The binder covered a largely hydrophobic surface made of strands, neighbouring loops and a little helix on PTS sugar transporter subunit IIA from Pseudomonas. All structures and binding effects described here came from computational prediction, and none from experiment.

Target sequence: MLELDASQIQMGGQAADKQAVLAMLGEALAAAGLATADYLAGLQAREAQGSTFLGQGIAIPHGTPQTRDQVLRTGVCLIQFPDGVDWGNGQQVYLAIAIAAQSDEHL

Starting nanobody (VHH): QVQLVESGGGLVQAGGTLKLSCAASGSISNKLRLAWYRQAPGKQRELVASILIDIFIDYADSVKGRFTISKDNAENTLYLRMNSLKPEDTAVYYCKAILVTPRRINTYWGQGTQVTVSS

Computed backbone of the complex, before any changes:
């Protein structure tokens, strides 16, 4: 079961752009013990393959299959951005949810 | 503030089917997590099924293959369809919502609905 605790939730985040958001999420996943610091490269590579924008101001950044070995525990971290972050193509993200998954069944 | 109201509980024979509803007084389209919990007499409340960010659906092992969680954004309602009910499914069933606004994350619980499965 995917569970959430306070260490996986950040309110009031501010970021200049998508890359700053990805960096913040990689750091949050590492601080929560869900992934290593190297997982950030996976988040960046996956987002470059195609936006993880889900609609309604939400993005779901996650890694590539090649970076799955950087996942320590399956889980999520989220950061809320009250002022929004430009995600490209006229899209604004207010909630970014980073996913660390040890298998593809959750993606 | 959001209110959650469960309905659809009742008495059913073993092997039967029930569909629980959880009506929300506000939009559930901005929810982080929607879930059903249950509490049997003398036991701790346990997670039954959840939807995280409209993508990840998960079930307790004891209900996999028998229960289905779903929602209807237009009706602001969360559902739990329960098939092949067993006496050990007897419990008060609660819905839970975790909602995100620009300034906070809020948790809401319903009041519960009783499900009783007779042998």

Each design made substitutions in the parent sequence, meaning the best one up to that point, and was compared with it. Substituted positions always belong to the binder, and numbering runs sequentially along each chain rather than following an antibody scheme.

## Design 1: position 52

With L to N at position 52, the binder's predicted hold on the target was weaker. This CDR2 leucine had rested against target L2 and V76, and with asparagine the complex could not be modelled reliably. A polar amide was probably a poor partner for those hydrocarbon side chains. The starting sequence remained the parent.

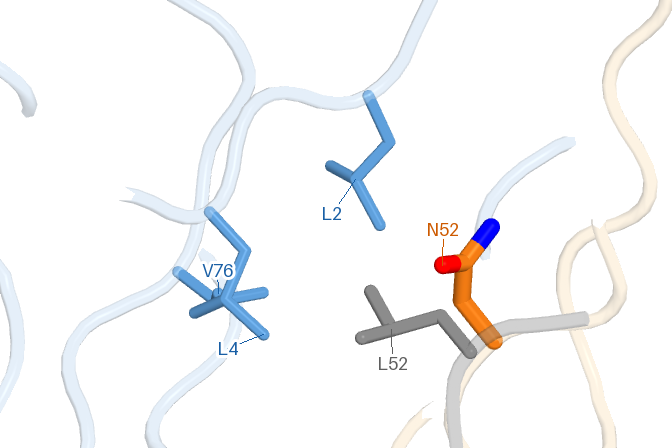
L to N at position 52 beside target L2, L4 and V76, with the old side chain gray, the new one orange and target residues blue. Dashes in these pictures mark polar contacts in a single prediction; the description keeps to bonds found in a majority of the models.

## Design 2: position 33

The design with R to W at position 33 was expected to bind more tightly than the parent sequence. In CDR1, arginine had formed a salt bridge with target E3, whereas tryptophan lay against both E3 and L4. The binder shifted, bringing its framework residues Y37 and L47 against E3, with Y37 forming a hydrogen bond. Binder F56 lost target L2, and binder V100 lost target L95. The broad ring and the new partners for E3 apparently outweighed the lost charge pair. This design became the parent.

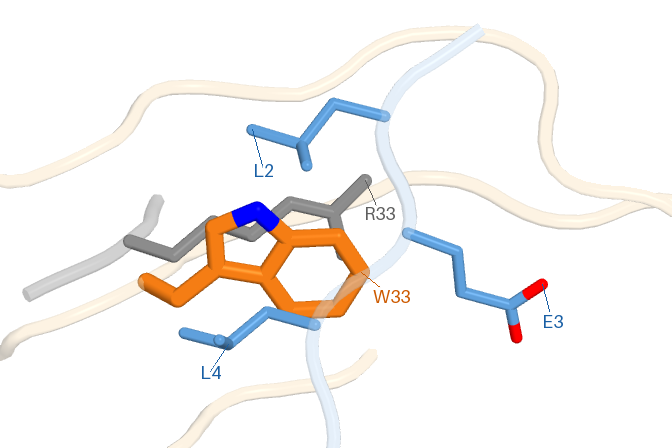
R to W at position 33, with target L2, E3 and L4.

## Design 3: position 98

Changing I to G at position 98 appeared to leave predicted affinity lower. The CDR3 isoleucine had contacted target L4 and D5, while glycine made no lasting contact. Binder V100 regained target L95, but binder L32, I53 and F56 lost target L78, I97 and I60, respectively. Removing the side chain may have loosened the fit well beyond CDR3, and the substitution was dropped.

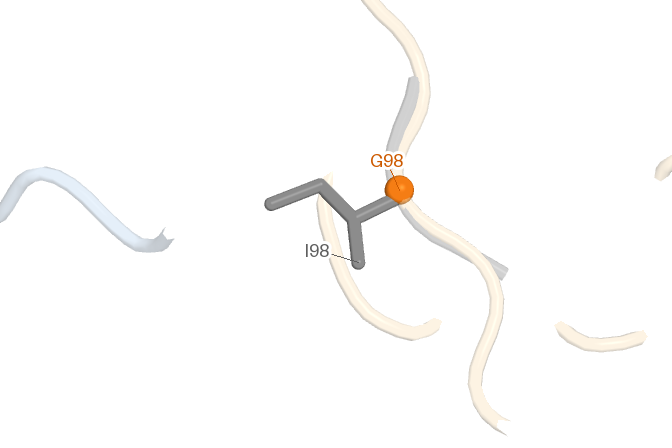
I to G at position 98, with the old binder laid onto the new pose and no target residue near enough to draw.

## Design 4: position 33

With W to I at position 33, the binder underperformed the parent sequence in the prediction. Isoleucine touched target L2 in place of E3 and L4, and the binder shifted. Its Y37 gave up E3 for a hydrogen bond to the target's L2 backbone, and its L32 exchanged target L4 for I97. Hydrophobicity alone seemed insufficient without the breadth of the ring, so tryptophan stayed.

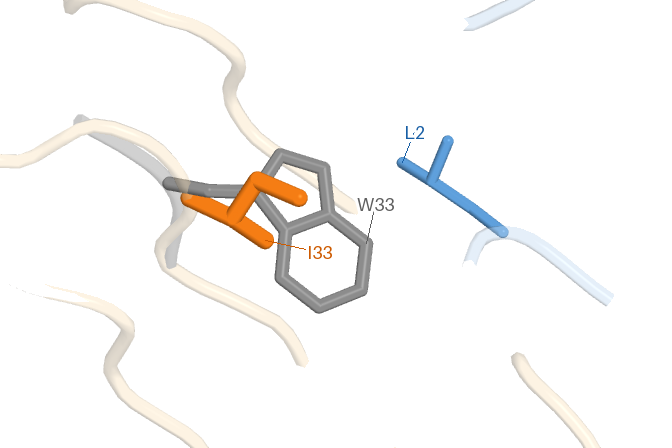
W to I at position 33 near target L2, with the old binder laid onto the new pose.

## Design 5: positions 52, 98 and 102

The design combining L to V at position 52, I to H at position 98 and P to T at position 102, modelled with the target, was seemingly a far weaker binder. In the parent, L52 had met target V76, I98 had met target L4 and D5, and the P102 backbone had hydrogen-bonded to target Q80. No dependable binding arrangement emerged afterwards. A shorter side chain, a more polar one and a less rigid CDR3 could each have contributed, and none was kept.

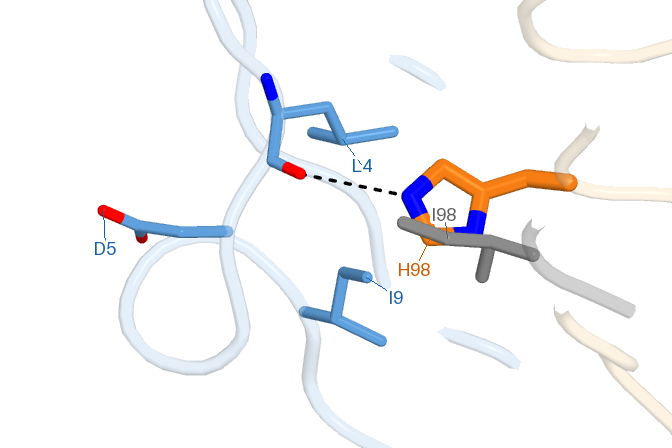
I to H at position 98, with target L4, D5 and I9.

## Design 6: positions 104, 105 and 107

With R to M at position 104, I to L at position 105 and T to I at position 107, the computed hold on the target was stronger. In this stretch of CDR3, M104 grazed target M11 as arginine had, and L105 kept the contacts with target A6, I9 and M11. I107 reached target A6, where threonine had had no stable partner, while binder I98 lost target D5. Extra nonpolar coverage may have helped, though no substitution could be credited alone. All three were carried forward.

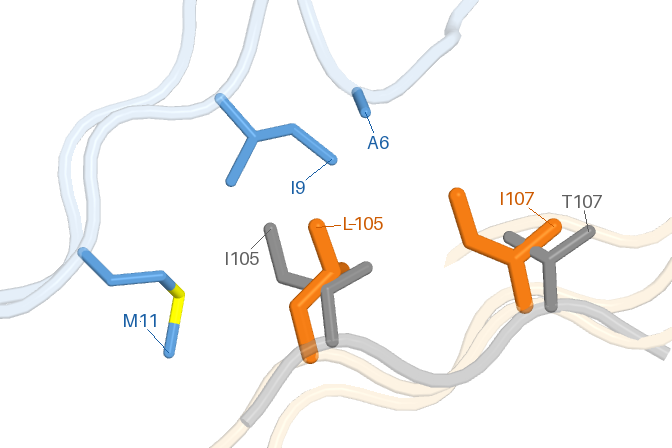
I to L at position 105 and T to I at position 107, with target A6, I9 and M11.

## Design 7: position 53

One would have expected the design with I to A at position 53 to bind more weakly than the parent sequence. The CDR2 isoleucine had sat against target I97, which alanine only brushed. Binder F56 gained target L107 and binder V100 gained target L95, but these apparently did not make up for the lost hydrophobic bulk. Isoleucine was retained.

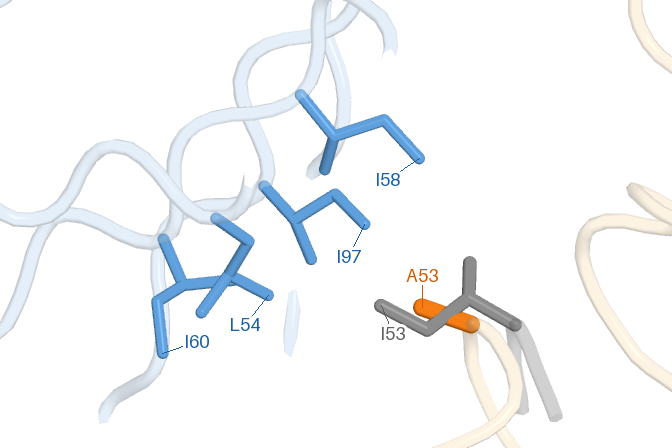
I to A at position 53, with target L54, I58, I60 and I97.

## Design 8: position 31

Substituting K to M at position 31 seemed to leave predicted affinity higher. Neither side chain at this CDR1 position made persistent contact with the target, so the contacts did not explain the gain. Methionine entered the parent sequence.

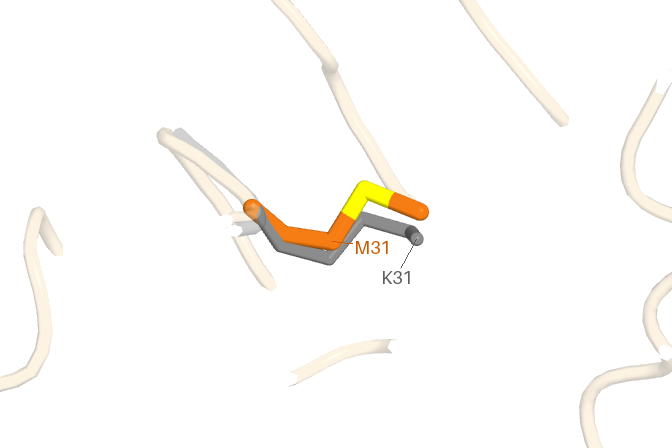
K to M at position 31, with no target residue close enough to draw.

## Design 9: position 58

With D to S at position 58, the modelled binder performed about like the parent sequence. The CDR2 aspartate had touched target M1 and H106 and hydrogen-bonded to H106 and the L2 backbone. Serine lost H106 but kept the rest, and binder S50 also bonded to the target's L2 backbone. The negative charge therefore looked dispensable. The parent was unchanged.

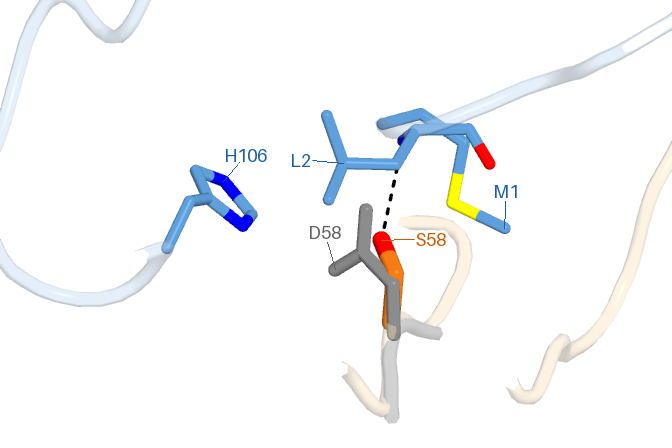
D to S at position 58, with target M1, L2 and H106.

## Design 10: positions 33, 56 and 98

The design combining W to G at position 33, F to I at position 56 and I to N at position 98 looked a far weaker binder in the modelled complex. Glycine lost the tryptophan's contacts with target L2, E3 and L4. In CDR2, I56 kept target I99 but exchanged I60 for L2 and H106. N98 hydrogen-bonded to the backbone of target L4 instead of packing against that residue. Binder L32, I53 and V100 also lost hydrophobic partners. The combined loss of nonpolar bulk was a likely cause, though it could not be pinned on one substitution. The design was set aside.

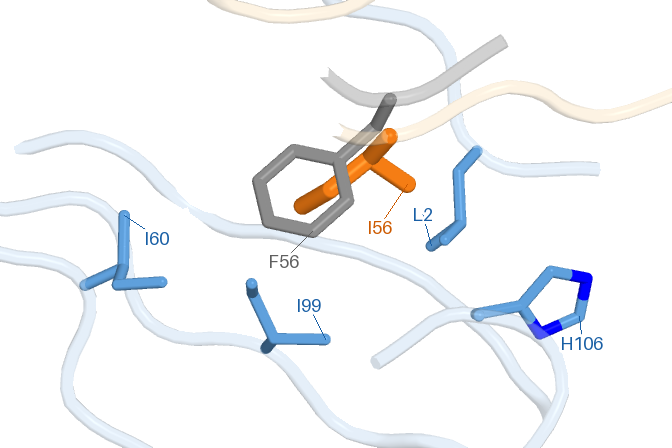
F to I at position 56, with target L2, I60, I99 and H106.

## Design 11: position 32

With L to W at position 32, the predicted grip on the target was weaker. The CDR1 leucine had lain against target L4 and L78. Tryptophan kept L78 and reached Q80 and L95, but lost L4. The ring may have been too large to sit comfortably against these strands, and it was not adopted.

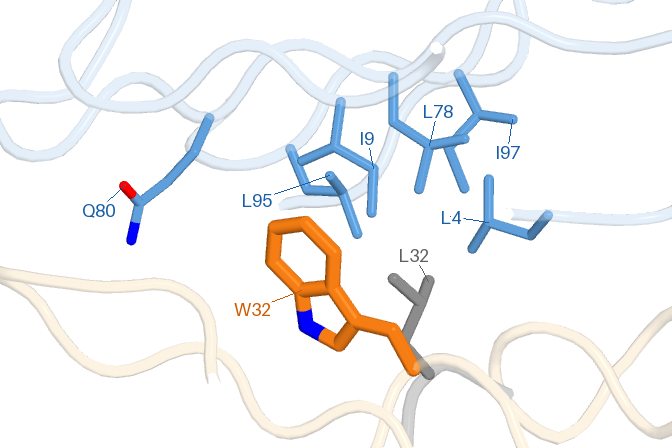
L to W at position 32, with target L4, I9, L78, Q80, L95 and I97.

## Design 12: position 52

The design with L to S at position 52 was expected to bind far more weakly than the parent sequence. Leucine had only lightly touched target L4 and V76 in this parent, yet serine, like asparagine earlier, left no reliable model of the complex. Leucine may have sheltered this hydrophobic spot or supported the shape of CDR2 more than its contacts suggested. It stayed in place.

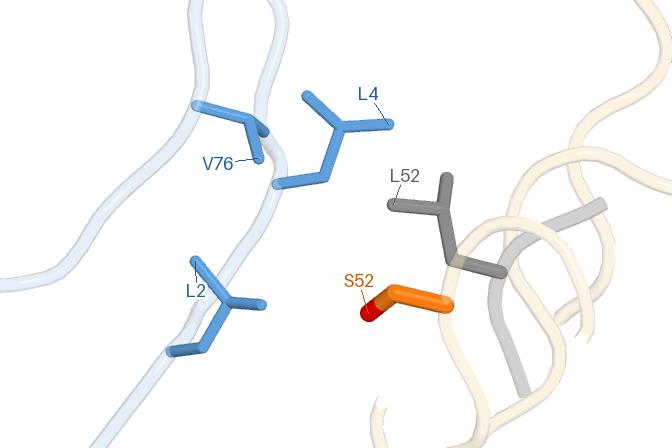
L to S at position 52, with target L2, L4 and V76.

## Design 13: position 32

It appeared that L to V at position 32 left computed affinity higher. Valine only skimmed target L4, L78 and L95, where leucine had pressed on L4 and L78. Elsewhere, binder L52, F56 and V100 gained packing on target L4, L2 and L95, respectively. Binder K96 lost its hydrogen bond to the target's L4 backbone, and binder L105 lost target A6. A smaller side chain plausibly let the surrounding residues settle closer, consistent with the tryptophan result. This design became the parent.

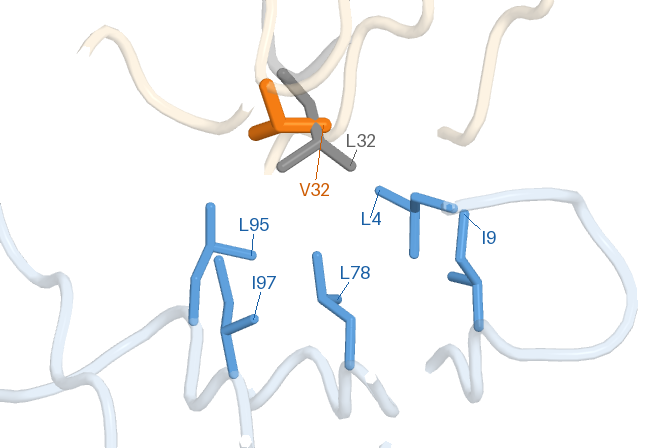
L to V at position 32, with target L4, I9, L78, L95 and I97.

## Design 14: position 56

With F to S at position 56, the binder was predicted to underperform the parent sequence. Phenylalanine had spanned target L2, I60, I99 and L107, whereas serine made only glancing contact with L2 and H106. Binder I55 picked up target I60, but binder L52 lost target L4. A small polar group presumably left this hydrophobic patch poorly covered, and phenylalanine was retained.

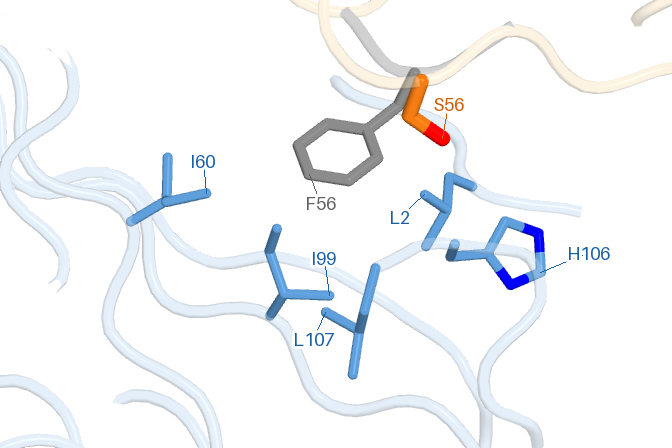
F to S at position 56, with target L2, I60, I99, H106 and L107.

## Design 15: position 33

Modelled with the target, the design with W to G at position 33 was seemingly a weaker binder. Glycine replaced none of the ring's packing on target L2, E3 and L4. Binder S50 and K96 gained hydrogen bonds to the target backbone at L2 and L4, and binder L52 reached target V76, but apparently these were not enough. Made alone this time, the substitution again pointed to a need for the large ring, which was kept.

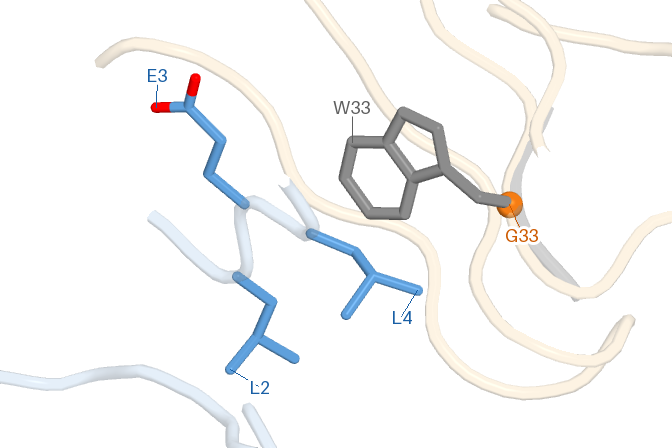
W to G at position 33, with target L2, E3 and L4.

## Design 16: positions 56, 58 and 101

With F to L at position 56, D to E at position 58 and T to S at position 101, the predicted hold on the target was essentially unchanged. Leucine lightly touched target L2, I99 and H106, covering less than phenylalanine had. The longer E58 kept target M1 and the L2 backbone bond while adding packing on L2 and H106 and a hydrogen bond to H106. In CDR3, S101 preserved the backbone hydrogen bond to target Q80, and binder I53 gained target I58. Gains and losses may have balanced, and the parent stood.

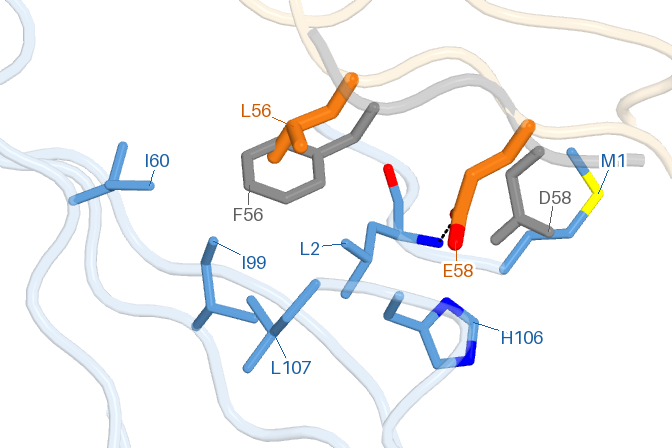
D to E at position 58 and F to L at position 56, with target M1, L2, I60, I99, H106 and L107.

## Design 17: positions 56, 58 and 59

The design combining F to I at position 56, D to Q at position 58 and Y to F at position 59 was expected to bind about as tightly as the parent sequence. Of the phenylalanine's target partners, I56 kept only L2. Q58 retained target M1 and the L2 backbone bond and added packing on L2, while F59 grazed M1 as tyrosine had. An aromatic ring at position 56 thus seemed optional, at least alongside these substitutions. The parent was retained.

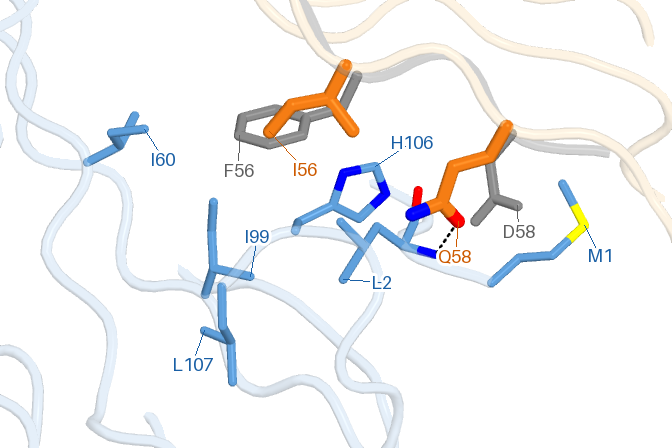
D to Q at position 58 and F to I at position 56, with target M1, L2, I60, I99, H106 and L107.

## The final sequence and its interface

Design 13 was the best overall, with a confidently modelled interface and far better predicted binding than the start. It carried M31, V32, W33, M104, L105 and I107.

Final sequence: QVQLVESGGGLVQAGGTLKLSCAASGSISNMVWLAWYRQAPGKQRELVASILIDIFIDYADSVKGRFTISKDNAENTLYLRMNSLKPEDTAVYYCKAILVTPRMLNIYWGQGTQVTVSS

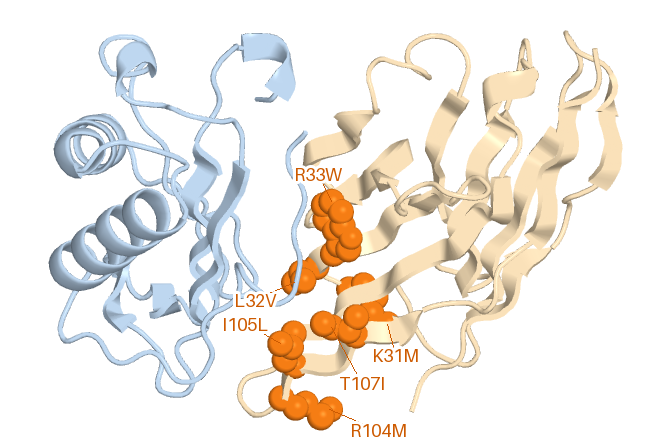
The whole final complex, with the target pale blue, the binder pale orange and side chains that differ from the start as orange spheres.

The predictions favored broad nonpolar coverage of the target's N-terminal segment and adjoining strands. On the binder, that meant tryptophan at 33 over target L2, E3 and L4, leucine at 52 and isoleucine at 98 against target L4, and isoleucine at 53 against target I97. Position 56 suited a sizeable hydrophobic side chain, while 32 did best with the smaller valine. Methionine at 31 was favored for unclear reasons, and M104, L105 and I107 were favored as a group near target A6, I9 and M11.

Polar contacts completed the final model: binder Y37 with target E3, binder K64 with target E105, and the binder backbone at 101 and 102 with target Q80. Position 58 reached the target's L2 backbone with every polar side chain tried. The predictions argued against polar residues at 52, serine at 56, bulk at 32, and shrinking the side chains at 33, 53 or 98.